Q: The target is a helix-turn-helix protein from Shewanellaceae: MKKKGSDLLKAGRTIRGFTQDEVAQIYGISSKTYGSWERGRTAVSYDDLSAIFDQVFQLPLDKVTEVACHAA

The starting binder is a nanobody, numbered sequentially along its chain: QLQLQESGPGLVKPSETLSLTCTVSGGSGPIRYNLWSWIRQPPGKGLEWIGHINSRGLTEYNPSLKNRVTISVDTSKNQFSLKLSSVTAADTAVYYCARYIPKRKEFDSRGQGTLVTVSS

The predicted pose of the binder on its target:
Amino acid sequence: MKKKGSDLLKAGRTIRGFTQDEVAQIYGISSKTYGSWERGRTAVSYDDLSAIFDQVFQLPLDKVTEVACHAA
Amino acid sequence: QLQLQESGPGLVKPSETLSLTCTVSGGSGPIRYNLWSWIRQPPGKGLEWIGHINSRGLTEYNPSLKNRVTISVDTSKNQFSLKLSSVTAADTAVYYCARYIPKRKEFDSRGQGTLVTVSS
């Protein structure tokens, strides 16, 4: 089962307890852009998704993806 | 406008611990929302990343320094600090504190730098 980048962003942010504004500012994008990614209005690229997980959340993307799929 | 200022001793004896503090001012909630970093430049060499920390205490360190480095943050004082233990002459460098921006892969604000000399 393939998870959307929006679902993974929300999961990682929830695990760390960040607000959307915190993630956006740490990563270096506007809160509007980040919110659009998390709501699924615009698609987050794999490069942005992986960089946010590596450098903002400091969580392994593959592990969070695995957990999210099994929780369905 | 975001401002960063390094402070600490400019001279450290070999085998002792180098200790620096960065004071962050300007901007709304400056320490809470950023990746705060330490970098250094030894004389005649390029920049070397030491590590970074966010306001939630999550750290990442350069693997070559990992066992000697500690970065900490004090959000109540808008400060973050560097401790580098067991220094040698090879640790002589200009040390900078900076904000790292992952999307752009660059430091968009940094202090003027402070020279730390390791010498007896």

A: Every structure and effect on binding here is a computed prediction, presumably a reasonable guess but not a measurement.

Q: The first trial makes Y33H and K103I in the binder. Y33, in CDR1, rests against target E22 and Q25 and shares a backbone hydrogen bond with I26. K103, in CDR3, bonds to the backbone of target Y27, lies along Y27, G28 and I29, and forms a salt bridge with D48. Is the variant predicted to bind more strongly?

A: No, it appears to bind far more weakly, with no reliable pose. Losing the salt bridge may contribute, but the two substitutions are not separated here.

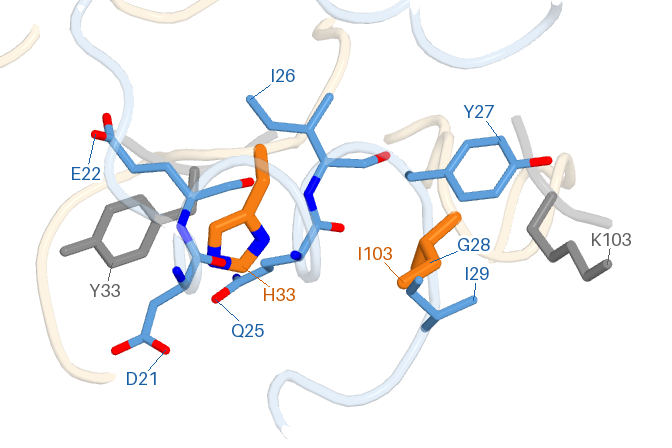
K103I and Y33H overlaid on the earlier pose near target E22, Q25, I26 and Y27, with old side chains gray, new ones orange and target residues blue. Dashes in these pictures mark polar contacts in a single prediction; the text goes by what most predictions agree on, which may be fewer bonds.

Q: Would G29E with K103R bind better or worse than the starting design? Binder G29, in CDR1, has no stable contact, while K103 pairs with target D48.

A: Worse, by prediction. R103 keeps the lysine's contacts and E29 gains none, so contacts do not explain the drop. An added negative charge may be unwelcome at a site with several acidic residues.

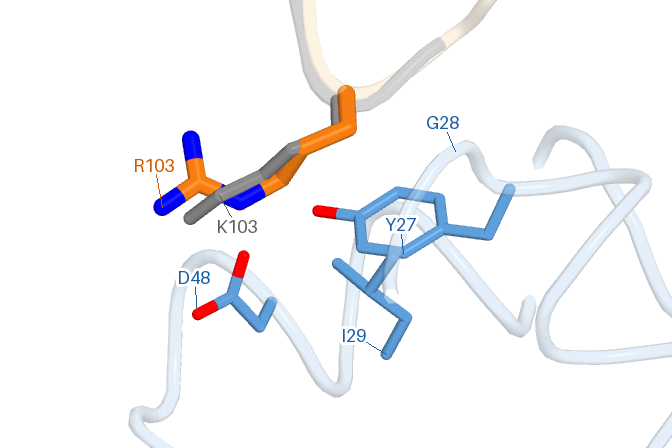
K103R beside target Y27, G28, I29 and D48.

Q: Is K103L alone, replacing the lysine that reaches past target Y27 to D48, expected to increase affinity?

A: No, a large decrease is expected, and the binder cannot be placed with confidence. Leucine offers hydrocarbon for packing but no charge for target D48, which suggests this position needs a long, positive side chain.

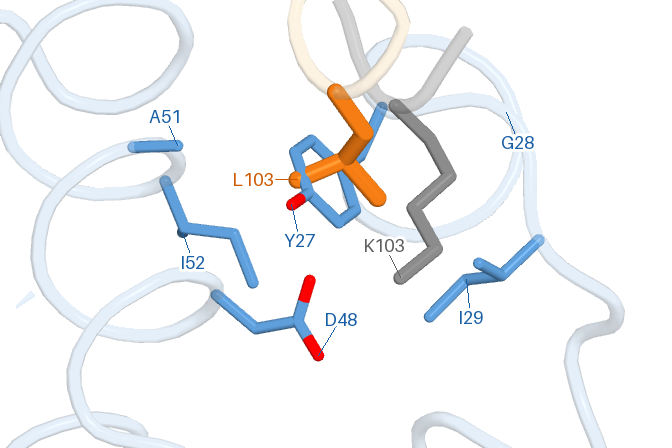
K103L overlaid on the earlier pose near target Y27, I29 and D48.

Q: Binder E60, in CDR2, makes no lasting contact. How would you characterise the effect of E60K?

A: Favourable: predicted binding improves, making this the best design so far. K60 forms a salt bridge with target D54, so the charge reversal probably turns a mismatch into an attraction.

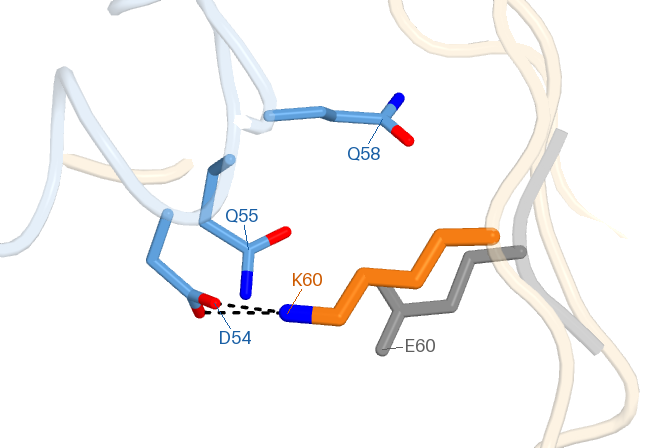
E60K beside target D54, Q55 and Q58.

Q: The next trial adds G29K, N34L and K103R. Binder G29 has no steady partner, N34 in CDR1 grazes target Q25 and I26, and K103 pairs with target D48. Is stronger binding predicted?

A: Yes, it appears to bind more strongly, and all three carry forward. K29 still has no partner, L34 makes a backbone hydrogen bond with target Q25, and R103 keeps the salt bridge and packing on target Y27 and I29, though not the backbone bond or G28 contact.

Elsewhere, binder N54 settles against target I26, R56 adds packing on target E22, and T59 gains a backbone hydrogen bond to target Q58, while Y33 leaves target E22. The interface may sit better overall, but no single substitution can take the credit.

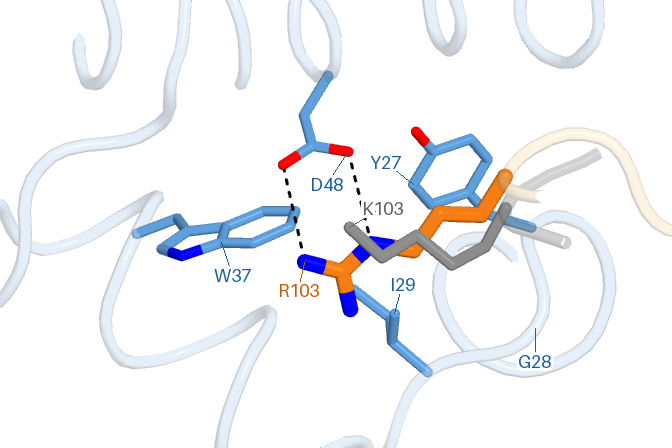
K103R beside target Y27, I29, W37 and D48.

Q: Would L34I with K60F bind better or worse than that design? L34 has its backbone bond to target Q25, and K60 its salt bridge to target D54.

A: Far worse in the prediction, with no dependable pose. Phenylalanine cannot pair with aspartate, and isoleucine's branching near the backbone might disturb the hydrogen bond. Either could be responsible.

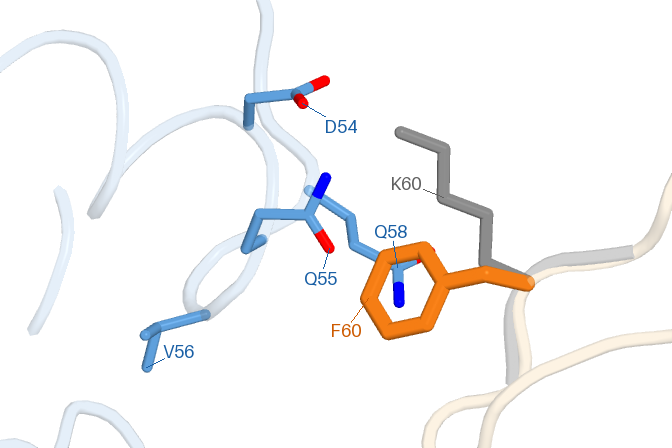
K60F overlaid on the earlier pose near target D54, Q55 and Q58.

Q: Binder T59, in CDR2, has that backbone hydrogen bond to target Q58. Is T59S expected to increase affinity?

A: No, essentially no change is expected, so T59 stays. Serine only brushes target Q58, suggesting that neither the bond nor threonine's methyl group contributes much.

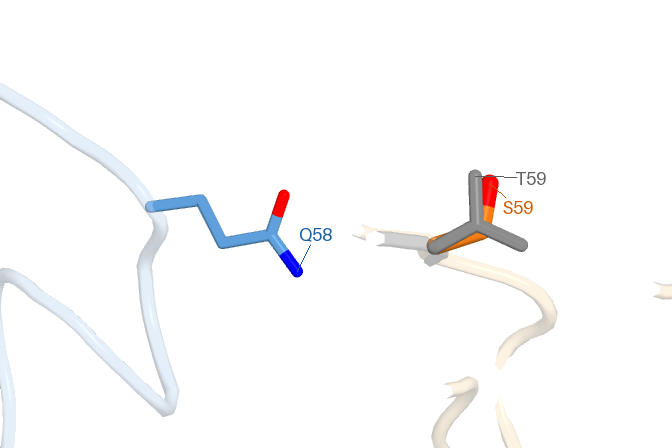
T59S beside target Q58.

Q: What is the effect of L34Y, T59S and K60Y together? The old residues contact target Q25, Q58 and D54, respectively.

A: Unfavourable: modelled binding suffers greatly. All three new residues merely skim the target. Binder Y33 and R56 gain hydrogen bonds, but N54, R56 and L58 lose packing. Since T59S alone is neutral, the lost salt bridge or the bulk at position 34 is the likelier cause.

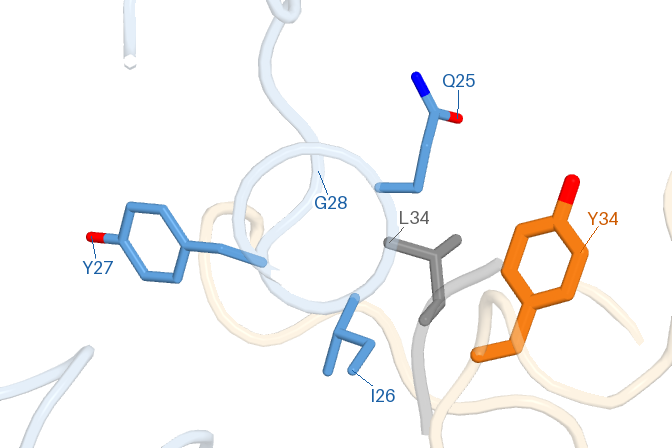
L34Y beside target Q25, I26, Y27 and G28.

Q: Next come R56M and Y100L. Binder R56, in CDR2, bonds to the backbone of target G17, packs against F18 and E22, and forms a salt bridge with E22. Binder Y100, in CDR3, grazes target Q55. Is this variant predicted to bind more strongly?

A: No, it appears much weaker and has no reliable pose. Methionine can pack but cannot replace arginine's charge or hydrogen bond donors. That is a plausible cause, though Y100L may contribute.

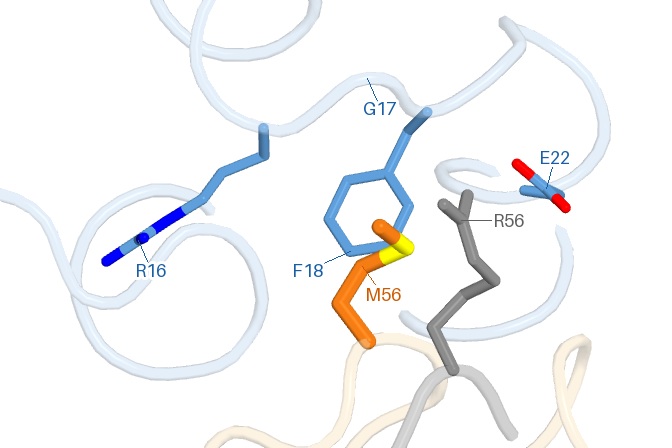
R56M overlaid on the earlier pose near target R16, G17, F18 and E22.

Q: Would T59S with I101N bind better or worse than the best design so far? T59 bonds to target Q58, and I101, in CDR3, lightly touches target Y27.

A: Better, by prediction, and both carry forward. S59 and N101 only brush those same residues, while binder K60 gains packing against target Q58. Because T59S alone changes little, I101N probably supplies the gain, alone or together with the serine. Its own contacts do not show why.

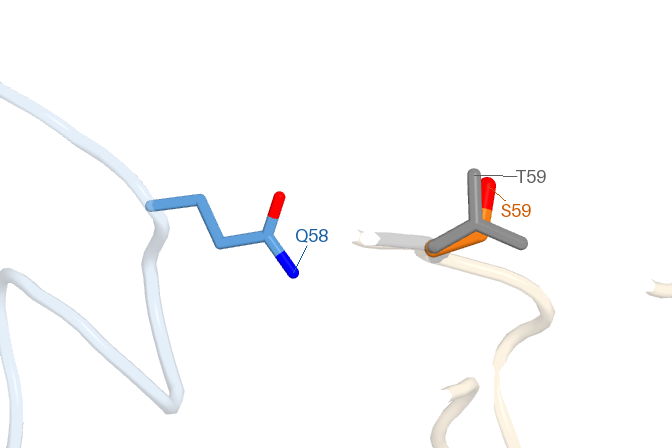
T59S beside target Q58.

Q: Are the reversions K29G, L34N and S59T together expected to increase affinity? Binder K29 has no stable contact, L34 bonds to the backbone of target Q25, and S59 grazes target Q58.

A: No, a large decrease is expected. The three positions keep much the same contacts, including the backbone bond, although binder K60 loses its packing on target Q58. That hardly explains so large a drop. The shape or charge of CDR1 may matter.

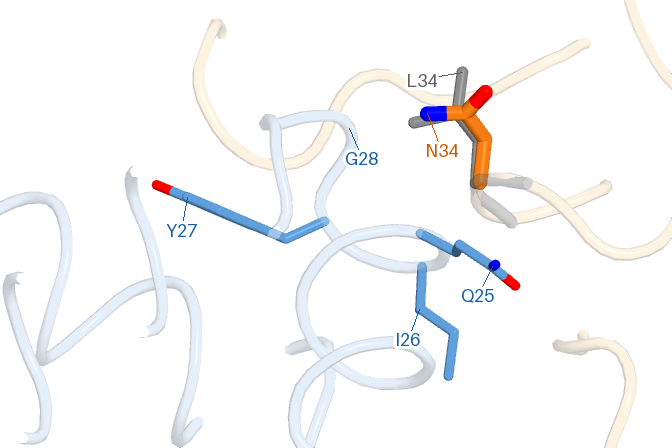
L34N beside target Q25, I26, Y27 and G28.

Q: How would you characterise H52Y with P102M? Binder H52, in CDR2, hydrogen bonds to target Q55, and P102, in CDR3, nestles against target Y27 and Q55.

A: Strongly unfavourable: predicted binding suffers, and no trustworthy pose emerges. Larger side chains may crowd target Q55, or losing proline may loosen CDR3.

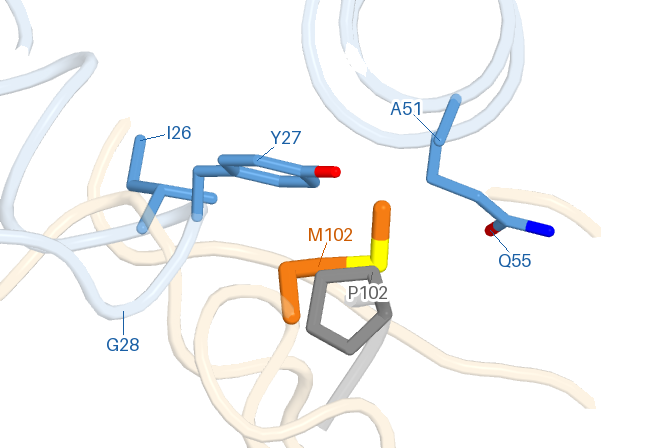
P102M overlaid on the earlier pose near target Y27, A51 and Q55.

Q: Is a variant with R32H, L34H and S59D predicted to bind more strongly? Binder R32, in CDR1, skims target Q25 and I26, L34 bonds to target Q25, and S59 brushes target Q58.

A: No, it appears to bind more weakly. H32 and D59 remain marginal, while H34 makes backbone bonds with target Q25 and I26 and rests on G28. These added contacts do not explain the loss. Removing a positive charge and adding a negative one may suit this acidic site poorly.

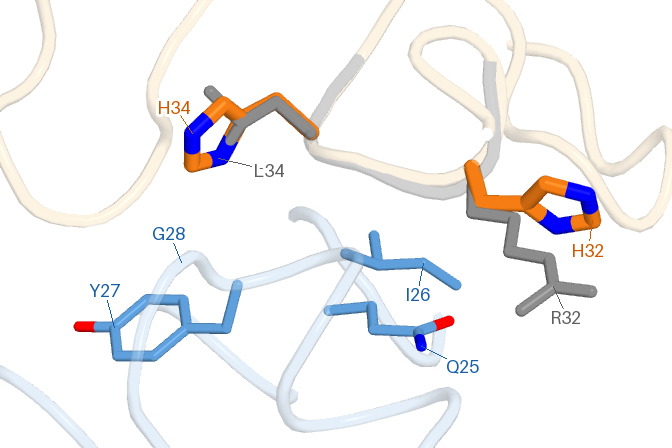
L34H and R32H beside target Q25, I26, Y27 and G28.

Q: Binder L58, in CDR2, lies against target R16 and Q58. Would L58I bind better or worse than the best design so far?

A: Far worse, according to the prediction. I58 trades target R16 for F18, still touches Q58 and adds a backbone hydrogen bond to it. Meanwhile, binder H52 loses its bond to target Q55, and K60 its packing on target Q58. Simply moving the side chain's branch point seems to unsettle its CDR2 neighbours.

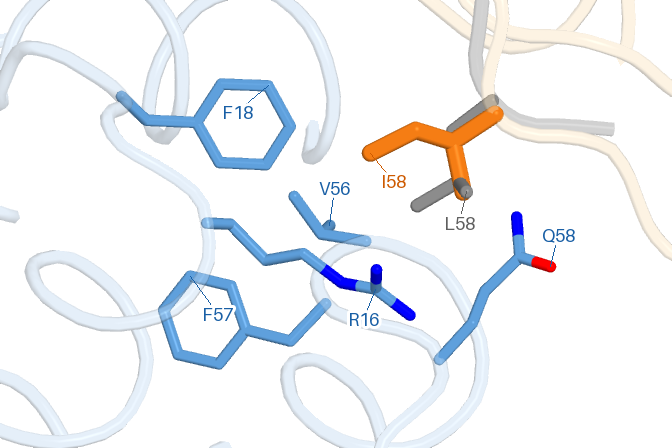
L58I beside target R16, F18 and Q58.

Q: Are S59T, K60H and R103Y together expected to increase affinity? S59 grazes target Q58, while K60 and R103 pair with target D54 and D48.

A: No, a large decrease is expected, with no reliable placement of the binder. Tyrosine is uncharged and histidine mostly so, which probably costs both salt bridges.

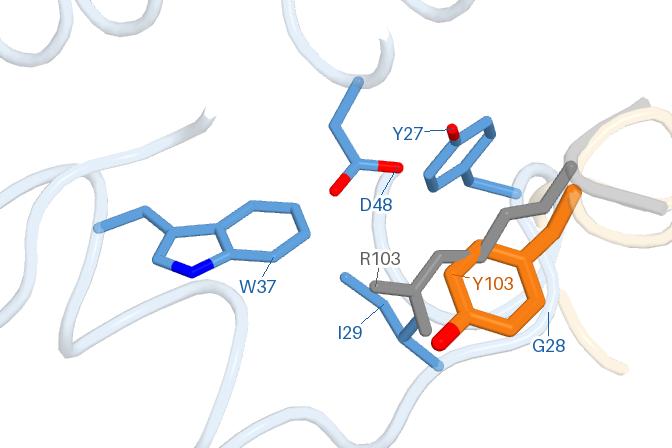
R103Y overlaid on the earlier pose near target Y27, I29, W37 and D48.

Q: What is the effect of R32L with L58S? Binder R32 skims target Q25 and I26, and L58 packs against target R16 and Q58.

A: Unfavourable: computed binding suffers greatly. Neither new residue holds a contact, and binder K60 again loses its packing on target Q58. Serine is probably too small to fill leucine's place, though R32L may share the blame.

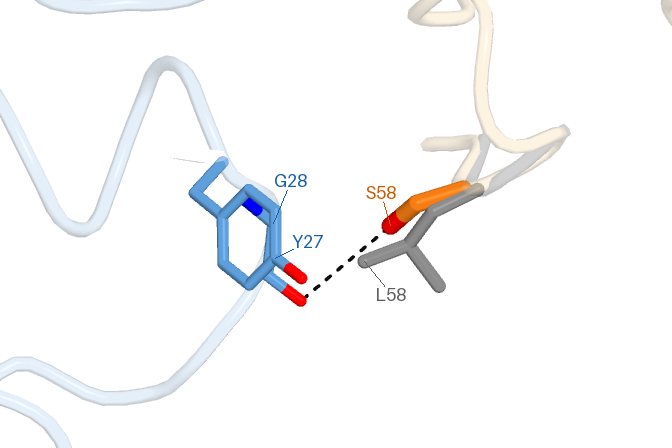
L58S, with the old binder overlaid on the new pose and target Y27 and G28 drawn.

Q: Which design is best overall?

A: The one carrying G29K, N34L, T59S, E60K, I101N and K103R. It is predicted to bind far better than the start, with a confidently modelled interface.

Its sequence is: QLQLQESGPGLVKPSETLSLTCTVSGGSKPIRYLLWSWIRQPPGKGLEWIGHINSRGLSKYNPSLKNRVTISVDTSKNQFSLKLSSVTAADTAVYYCARYNPRRKEFDSRGQGTLVTVSS

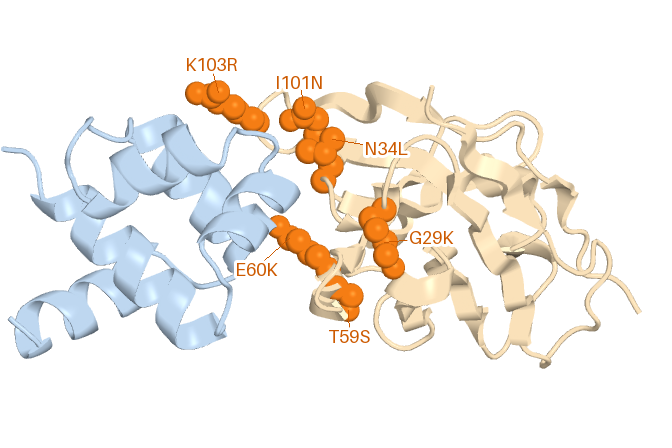
The final complex, with the target pale blue, the binder pale orange and side chains that differ from the start as orange spheres.

Q: What does this target want from a binder?

A: The predictions favour long, positive side chains facing its acidic residues: binder R56 at target E22, K60 at target D54, and arginine or lysine at position 103 at target D48. Single substitutions support this at positions 60 and 103, while R56 changes only alongside another residue.

They also favour closely fitting contacts: binder L58 against target R16 and Q58, P102 against target Y27 and Q55, H52 bonded to target Q55, N54 against target I26, and Y33 and L34 along target Q25. Binder K29 and N101 accompany predicted gains with little direct contact, and position 59 accepts serine or threonine.

The predictions argue against uncharged replacements at the salt bridges and against isoleucine at position 58, however conservative it looks. Less certainly, because the evidence comes from combined substitutions, they disfavour added acidic residues, serine at position 58 and larger side chains at positions 52 and 102.